Designing a minibinder against ATP synthase subunit delta

The surface this binder covers is built from helices of ATP synthase subunit delta from Chloroflexota. It has a largely nonpolar middle of phenylalanine, alanine, isoleucine and leucine side chains, bordered by polar and charged residues.

Target sequence: MPNFSSSKRFAQAIHAIAKEKGTVDTWIKNLESINDSLSDKDLVSVLNSPGKPIALKCSILDKIYGKSLDQLALNLLYLLSNRNSIDLIGNIKSDFEEMVDLDNGIQKVVVTTATSLGSEQIEEIKNILENISGKKTNISIEIDETIIGGFKAIMGDKLIDASLSNSVNQMRKKLKF

Starting binder, 63 residues: MSEREDYLEMFDQFIDYMEENGDLDDVDKEKVKELIPAFLLLLGAKNPESREELRRMYERFAQ

Here is the predicted structure of the unmutated complex.
């Protein structure tokens, strides 16, 4: 929770620049590539270390990304590494993609279920949610085994709780005096 | 030593200021929003005018 405002500010800045320059697709690829390479724990440990001089961190970034990233993307990495905050990249990527989806009229929806879903079940849920919202949706699936049947969906600031657990609780409340 | 390192230090001080003074007025909030894109665009810029503009933008917030 403490660093959510920082990642959103970076994502907003990148999104504004990307929209102005027409480079939104390039930034989607840049952030995905950077995020994938940061699965390397040794790289993250060096870049986040307050004990490493920034000149070393910048030279490492130049060596790894100097041929694959434009200067703007490199500047982001320099800024985050100087603050020992390279792990914000994941949040920045998520916030940026949400902004891009909103530009395209696509609603991000997190669907939580007890078990993994097949493609037919996902499409069925997508159709339900699109009928409710009136927008196309981008669904991501999370597993929570405490859900007994059905699903929960978070769509913007709305919660749709179509779980069996909720249905039983609502019935119990209605049957009590 | 390097000019890039100077600007990175300036940005670090700016973010620390922003985080320590979270109750910014509306004018300062707009200046803060402008400065992050400026650092992204102008850090390591090749021409001296772009580098000087970044320094001027930072100095306006540092006062």
């Amino acid at each position: 929770m403490p660093n959510f405002s920082s990642s959103k500010r970076f994502a907003q800045a990148i999104h504004a620049i990307a929209k102005e320059k027409g480079t939104v697709d390039t930034w989607i690829k840049n952030l995905e590539s950077i995020n994938d390479s940061l699965s390397d724990k040794d790289l993250v440990s060096v870049l986040n270390s307050p004990g490493k001089p920034i000149a070393l961190k910048c030279s490492i970034l130049d060596k790894i990304y100097g041929k694959s990233l434009d200067q703007l993307a490199l500047n982001l990495l320099y800024l985050l590494s100087n603050r020992n905050s390279i792990d914000l990249i994941g949040n920045i990527k998520s916030d940026f993609e949400e902004m891009v989806d909103l530009d395209n009229g696509i609603q991000k929806v997190v669907v939580t279920t007890a078990t993994s879903l097949g493609s037919e079940q996902i499409e069925e849920i997508k159709n339900i949610l699109e009928n409710i919202s009136g927008k196309k949706t981008n669904i991501s699936i999370e597993i929570d085994e405490t859900i007994i049947g059905g699903f929960k969906a978070i769509m913007g600031d709305k919660l749709i709780d179509a779980s069996l657990s909720n249905s039983v609780n609502q019935m119990r409340k209605k049957l009590k005096f | 030593m390097s000019e890039r390192e100077d600007y990175l230090e300036m940005f670090d001080q700016f973010i620390d200021y922003m985080e320590e003074n979270g109750d910014l007025d509306d004018v300062d909030k707009e200046k803060v929003k402008e400065l992050i894109p400026a650092f992204l665009l102008l850090l390591g810029a090749k021409n001296p005018e772009s580098r000087e503009e970044l320094r001027r933008m930072y100095e306006r917030f540092a006062q």

The binder's first helix lies against target I54, Y78, L79 and R83, its second crosses target R9, F10, A13 and I17, and the loop that follows reaches target N75. All structures and effects described here are predictions from computation, with no experiment behind them. Each variant is made from the parent, the best design so far, and compared with it. Mutations always belong to the binder, and target residues are labelled as such.

Taken as a pair, F39A/L43H appears to disfavor binding. In the parent, F39 in the second helix and L43 in the loop both cover target L79, and L43 also meets target N75 and Y78. The variant cannot be placed reliably on the target, so its contacts are unknown. A much smaller side chain and a more polar one plausibly leave this greasy patch poorly covered.

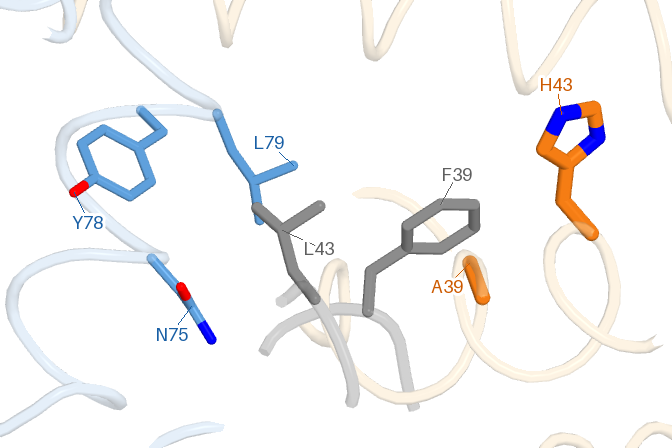
L43H and F39A laid onto the parent's pose near target N75, Y78 and L79, with old side chains gray, new ones orange and target residues blue. In every panel, a dashed line is a polar contact in that particular model; a bond that most other predictions lack is treated as absent in the text.

The K29E/P37I variant's affinity is estimated to be higher than the parent's. Both positions are in the second helix. K29 has no lasting contact, whereas E29 forms a salt bridge with target R9. I37 touches target A13 and I17 as the proline does, but offers more nonpolar surface and restores a backbone NH to the helix. Binder K33 also settles against target Q12 and A13. Either mutation could be responsible, and both are carried forward.

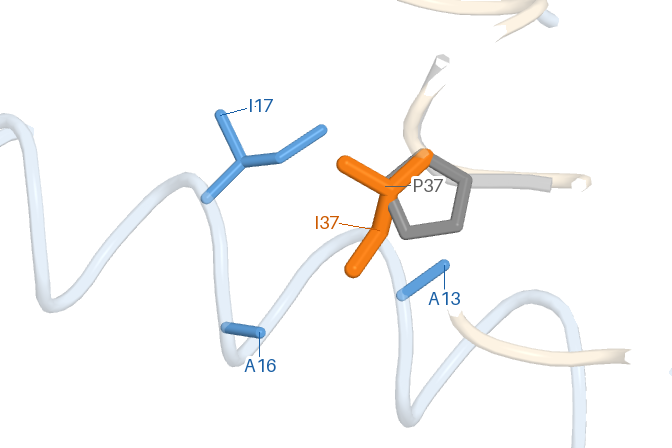
P37I beside target A13, A16 and I17.

When E5M/E19Q/I36E/L43Q is introduced, the complex is predicted to be far weaker. No dependable arrangement emerges. In the parent, E5 touches target A55, E19 pairs with target R83, and I36 sits against target R9, F10 and A13. Putting a carboxylate beside that phenylalanine is a likely cost, as are neutralizing E19 and making the loop's L43 polar.

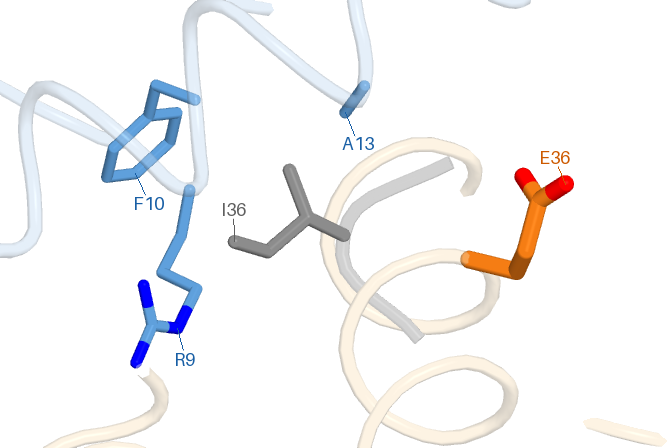
I36E laid onto the parent's pose near target R9, F10 and A13.

With E9L/I15M, binding is expected to increase, and this variant becomes the parent. Both mutations are in the first helix. Position 9 stays clear of the target before and after, while M15 keeps the isoleucine's contact with target R83 and gives up the one with target F4. Flexible methionine may fit better along the arginine, but the contacts do not really explain the gain.

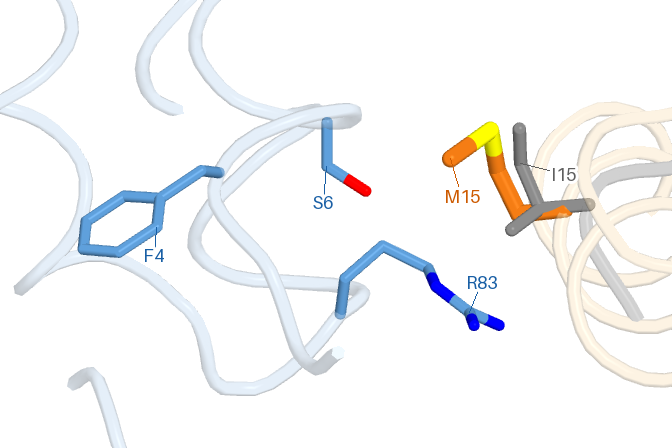
I15M near target F4, S6 and R83.

Taken together, R4H/D12Y/K33R/I37M appears to disfavor binding strongly, and the binder's placement becomes uncertain. The parent's first helix has salt bridges from R4 to target D62 and from D12 to target R83, and neither histidine nor tyrosine is likely to replace them. The other mutations lengthen side chains that face target A13, so the cause cannot be pinned to one helix.

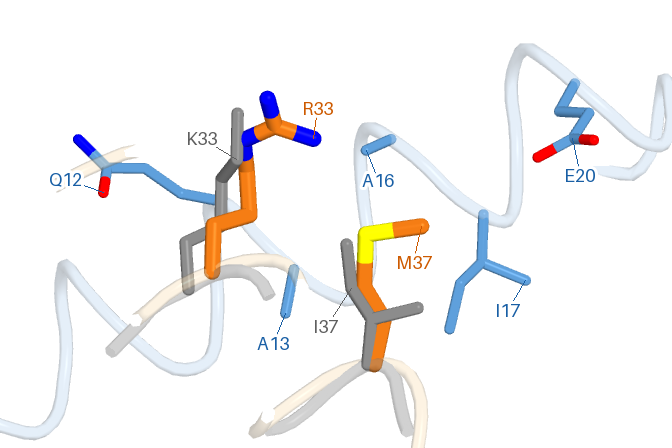
I37M and K33R near target Q12, A13, A16, I17 and E20.

The I36T/I37R variant's affinity is estimated to be far below the parent's. T36 still meets target F10 and A13 but no longer reaches target R9. R37 retains target I17 and gains a salt bridge with target E20, yet loses target A13, as does binder K33. The likely lesson is that an exposed ion pair is poor compensation for nonpolar packing between helices.

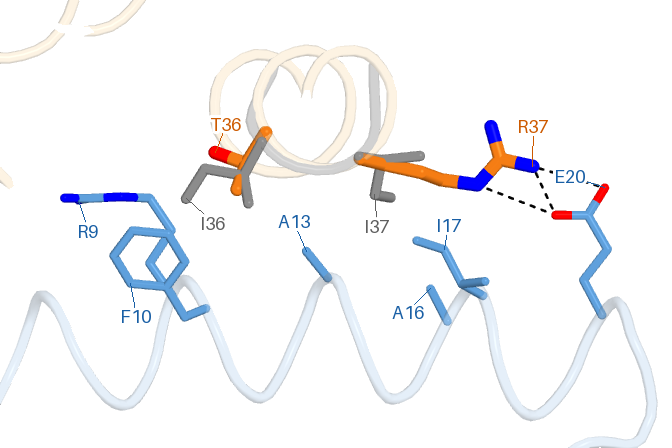
I36T and I37R among target R9, F10, A13, A16, I17 and E20.

When R4F/L43V is introduced, the modelled complex is about as tight as before, and the parent stays. F4 lies against target C58 and Y78 as the arginine does, without its salt bridge to target D62 or its hydrogen bond to target Y78. The shorter V43 keeps target N75 and L79 but lets go of target Y78. Both sites seem to tolerate these nonpolar replacements, although opposing effects could be cancelling.

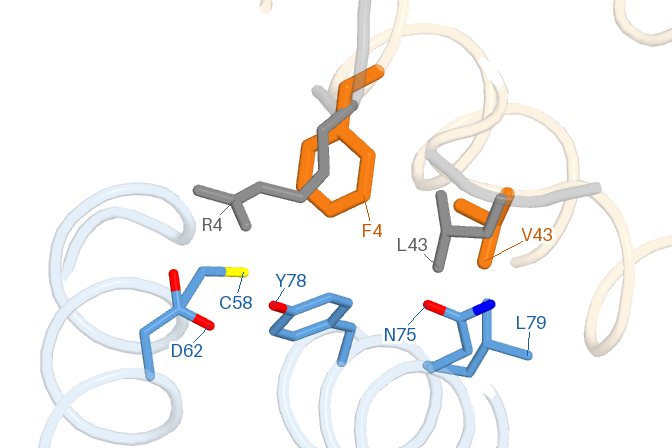
R4F and L43V near target C58, D62, N75, Y78 and L79.

With E19L/L43K, binding is expected to fall sharply, and no trustworthy complex is obtained. Leucine cannot make the salt bridge from E19 to target R83, and lysine brings a charge to where L43 covers target Y78 and L79. Alongside the histidine, glutamine and valine variants, this suggests that position 43 prefers a nonpolar side chain.

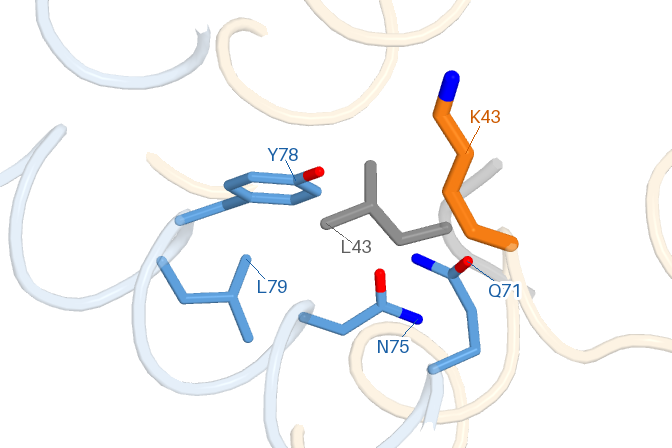
L43K near target Q71, N75, Y78 and L79.

In combination, L8W/I37W appears to disfavor binding heavily. W8, in the first helix, touches the same target residues as the leucine, I54, Y78, L79 and N82, but the backbone hydrogen bond to target N82 disappears. Nearby, binder R4 loses its salt bridge and hydrogen bond. W37 keeps target I17 and loses target A13. The indole rings are probably too bulky to let the helices sit close.

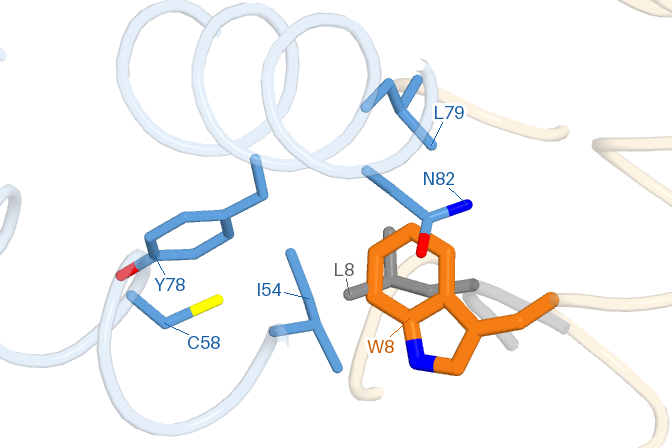
L8W among target I54, C58, Y78, L79 and N82.

The E29Y/I36K variant's affinity is estimated to be much lower than the parent's, with no clear binding geometry. E29 only grazes target R9 in this parent, whereas I36 rests against target R9, F10 and A13. Lysine there would put a positive charge beside both an arginine and a nonpolar patch, making it the likelier culprit, though the pair is not separated.

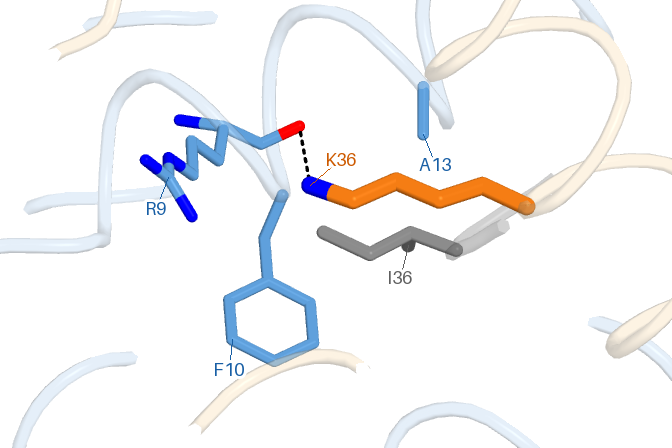
I36K near target R9, F10 and A13.

When L8M/F39Y/L40W is introduced, the predicted complex is much weaker and its structure is unresolved. All three parent residues converge on target L79, and L40 in the second helix also meets target I17, N75 and L76. Tryptophan may overfill that space, while the added hydroxyl at 39 and the unbranched chain at 8 could disturb the fit further.

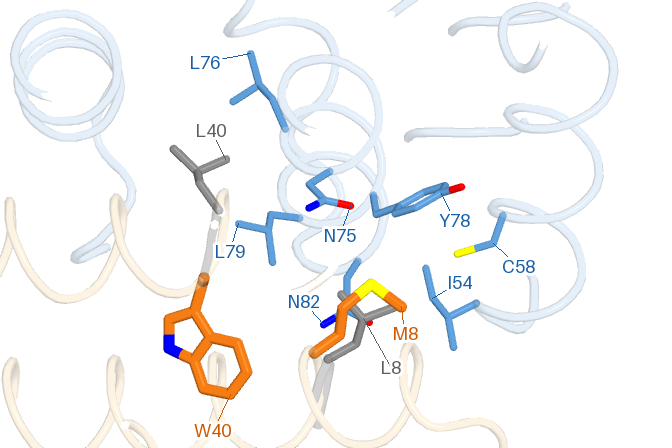
L8M and L40W near target I54, C58, N75, L76, Y78, L79 and N82.

With K33H/G44S, binding is expected to rise, and both mutations are kept. H33 holds on to target Q12, though not target A13, and probably reduces positive charge near target R9. In the loop, S44 reaches target Q71 where glycine has no lasting contact, while the backbone hydrogen bond from L43 to target N75 is lost. The new contact or a less flexible loop may contribute.

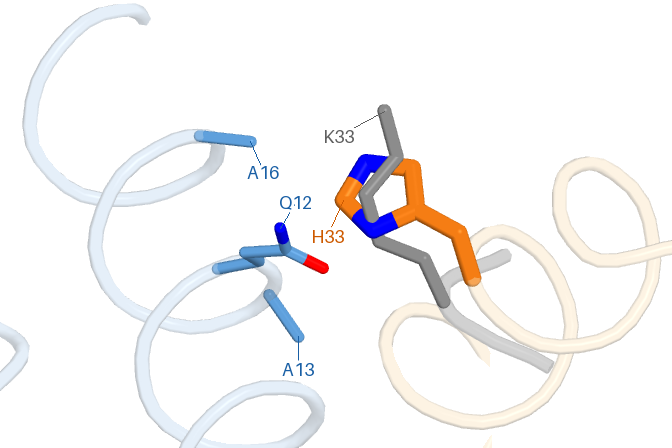
K33H beside target Q12, A13 and A16.

Taken as a set, E19G/L24W/E29M/F39M appears to disfavor binding. G19 loses the salt bridge to target R83, and M29 trades the one to target R9 for simple contact. Loop position 24 makes no stable contact with either side chain. M39 engages target L79 more than the phenylalanine does here, but binder L43 loses it. The missing ion pairs, and glycine's tendency to loosen a helix, are plausible causes.

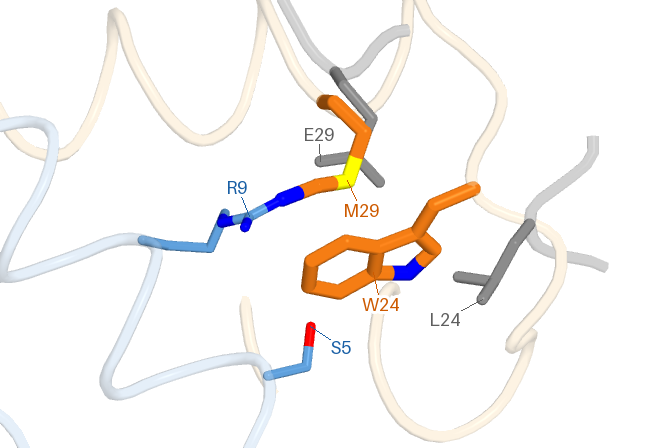
E29M and L24W near target S5 and R9.

The E29D/V32H/L41T variant's affinity is estimated to be far lower than the parent's. Along the second helix, D29 preserves the salt bridge to target R9, and H32 adds a hydrogen bond to the arginine that V32 simply touches. T41 keeps target L72 but loses target I17. That loss may matter, as may three residues that favor helices less, but the contacts alone hardly account for so large a drop.

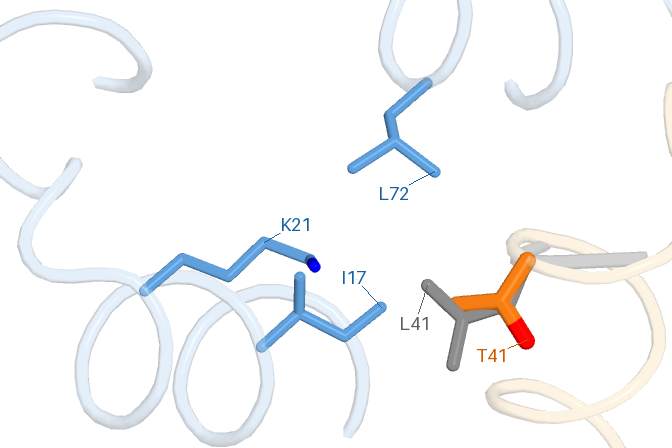
L41T near target I17, K21 and L72.

When R4K/L8N/I36L/F39M is introduced, the complex is predicted to be far weaker, and the binder finds no convincing position. K4 keeps its charge, and positions 36 and 39 stay nonpolar. The sharpest chemical change is L8N, which puts a short polar amide where leucine fits among target I54, Y78 and L79. It is the natural suspect, though it is not tested alone.

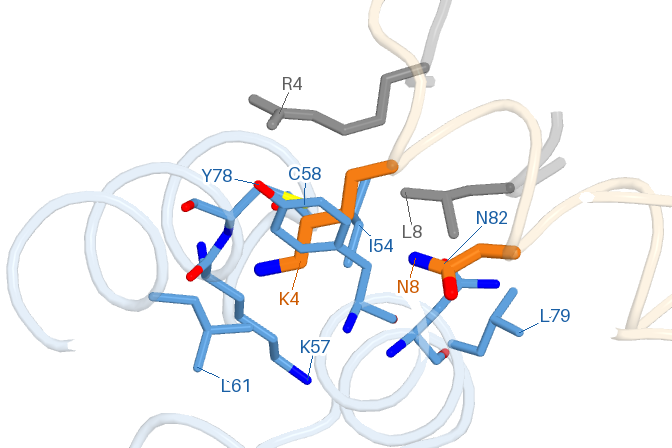
L8N and R4K laid onto the parent's pose near target I54, K57, C58, L61, Y78, L79 and N82.

With I36L/L40I/L43V, binding is expected to increase, and this becomes the parent. L36 keeps target R9, F10 and A13. I40 retains target I17 and L79 and the backbone hydrogen bond to target N75, but no longer touches target L76, and V43 gives up target Y78. With no new partners, any gain presumably comes from a better fit among similar side chains. Leucine at 36 is evidently acceptable, which points to the other mutations in the previous variant.

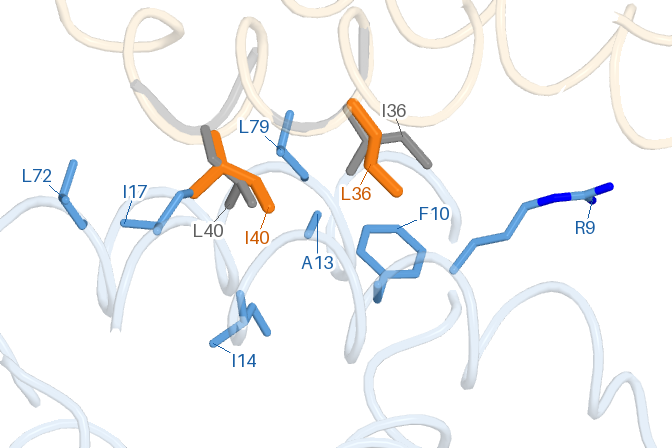
L40I and I36L among target R9, F10, A13, I14, I17, L72 and L79.

Taken together, D6R/Y17F/V32A/L41E appears to favor binding, and all four are kept. Binder positions 6 and 17, in the first helix, stay away from the target, and A32 drops a faint contact with target R9. E41 gives up target L72 but still lies against target I17 and gains a salt bridge with target K21. Unlike threonine, glutamate seems long enough to both cover the isoleucine and reach the lysine, though the other mutations may share the credit.

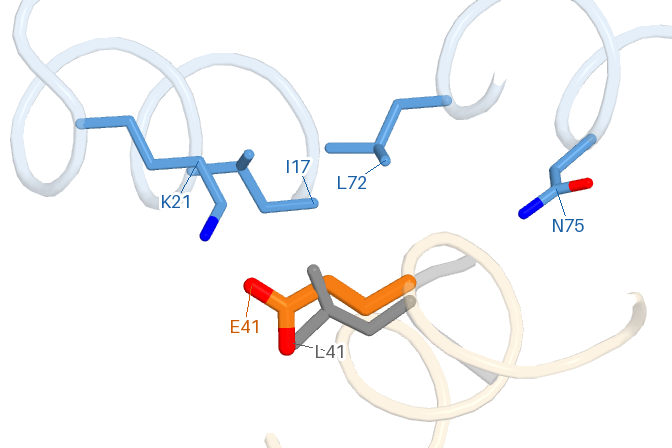
L41E near target I17, K21, L72 and N75.

This last variant is the best overall, and it is predicted to bind far better than the starting design, with a confidently modelled interface.

Final binder: MSERERYLLMFDQFMDFMEENGDLDDVDEEKAHELLIAFIELVSAKNPESREELRRMYERFAQ

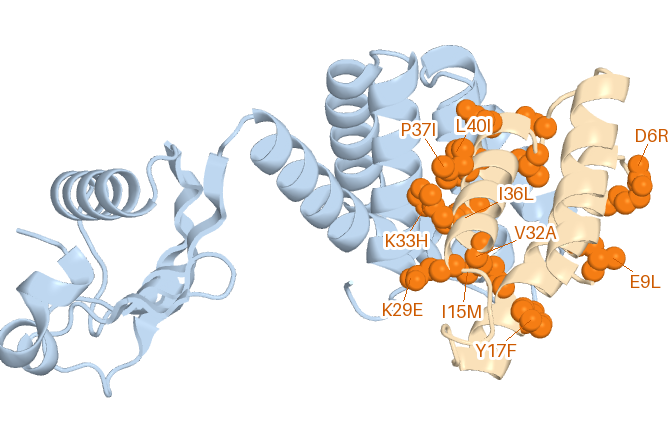
The final complex, with the target pale blue, the binder pale orange and side chains that differ from the start shown as orange spheres.

The predictions favor a closely fitted nonpolar center. Binder L8, F11, F39, I40 and V43 surround target L79, while L36 and I37 cover target F10, A13 and I17. Leucine is favored at 8, leucine or isoleucine at 36 and 40, isoleucine at 37, and valine or leucine at 43. Since mutations always come in groups, these preferences are inferred from patterns across variants.

Around that center, the predictions favor complementary charges: binder D12, D16 and E19 around target R83, beside M15; E29 facing target R9; and E41 facing target K21. R4 pairs with target D62, although phenylalanine appears tolerable there. H33 lies against target Q12 and A13, and S44 ends up hydrogen-bonded to target Q71 and N75. The changes to avoid, on these predictions, are polar or charged side chains at 8, 36, 37 and 43, tryptophan at 8, 37 or 40, and loss of the acidic residues that meet target R83.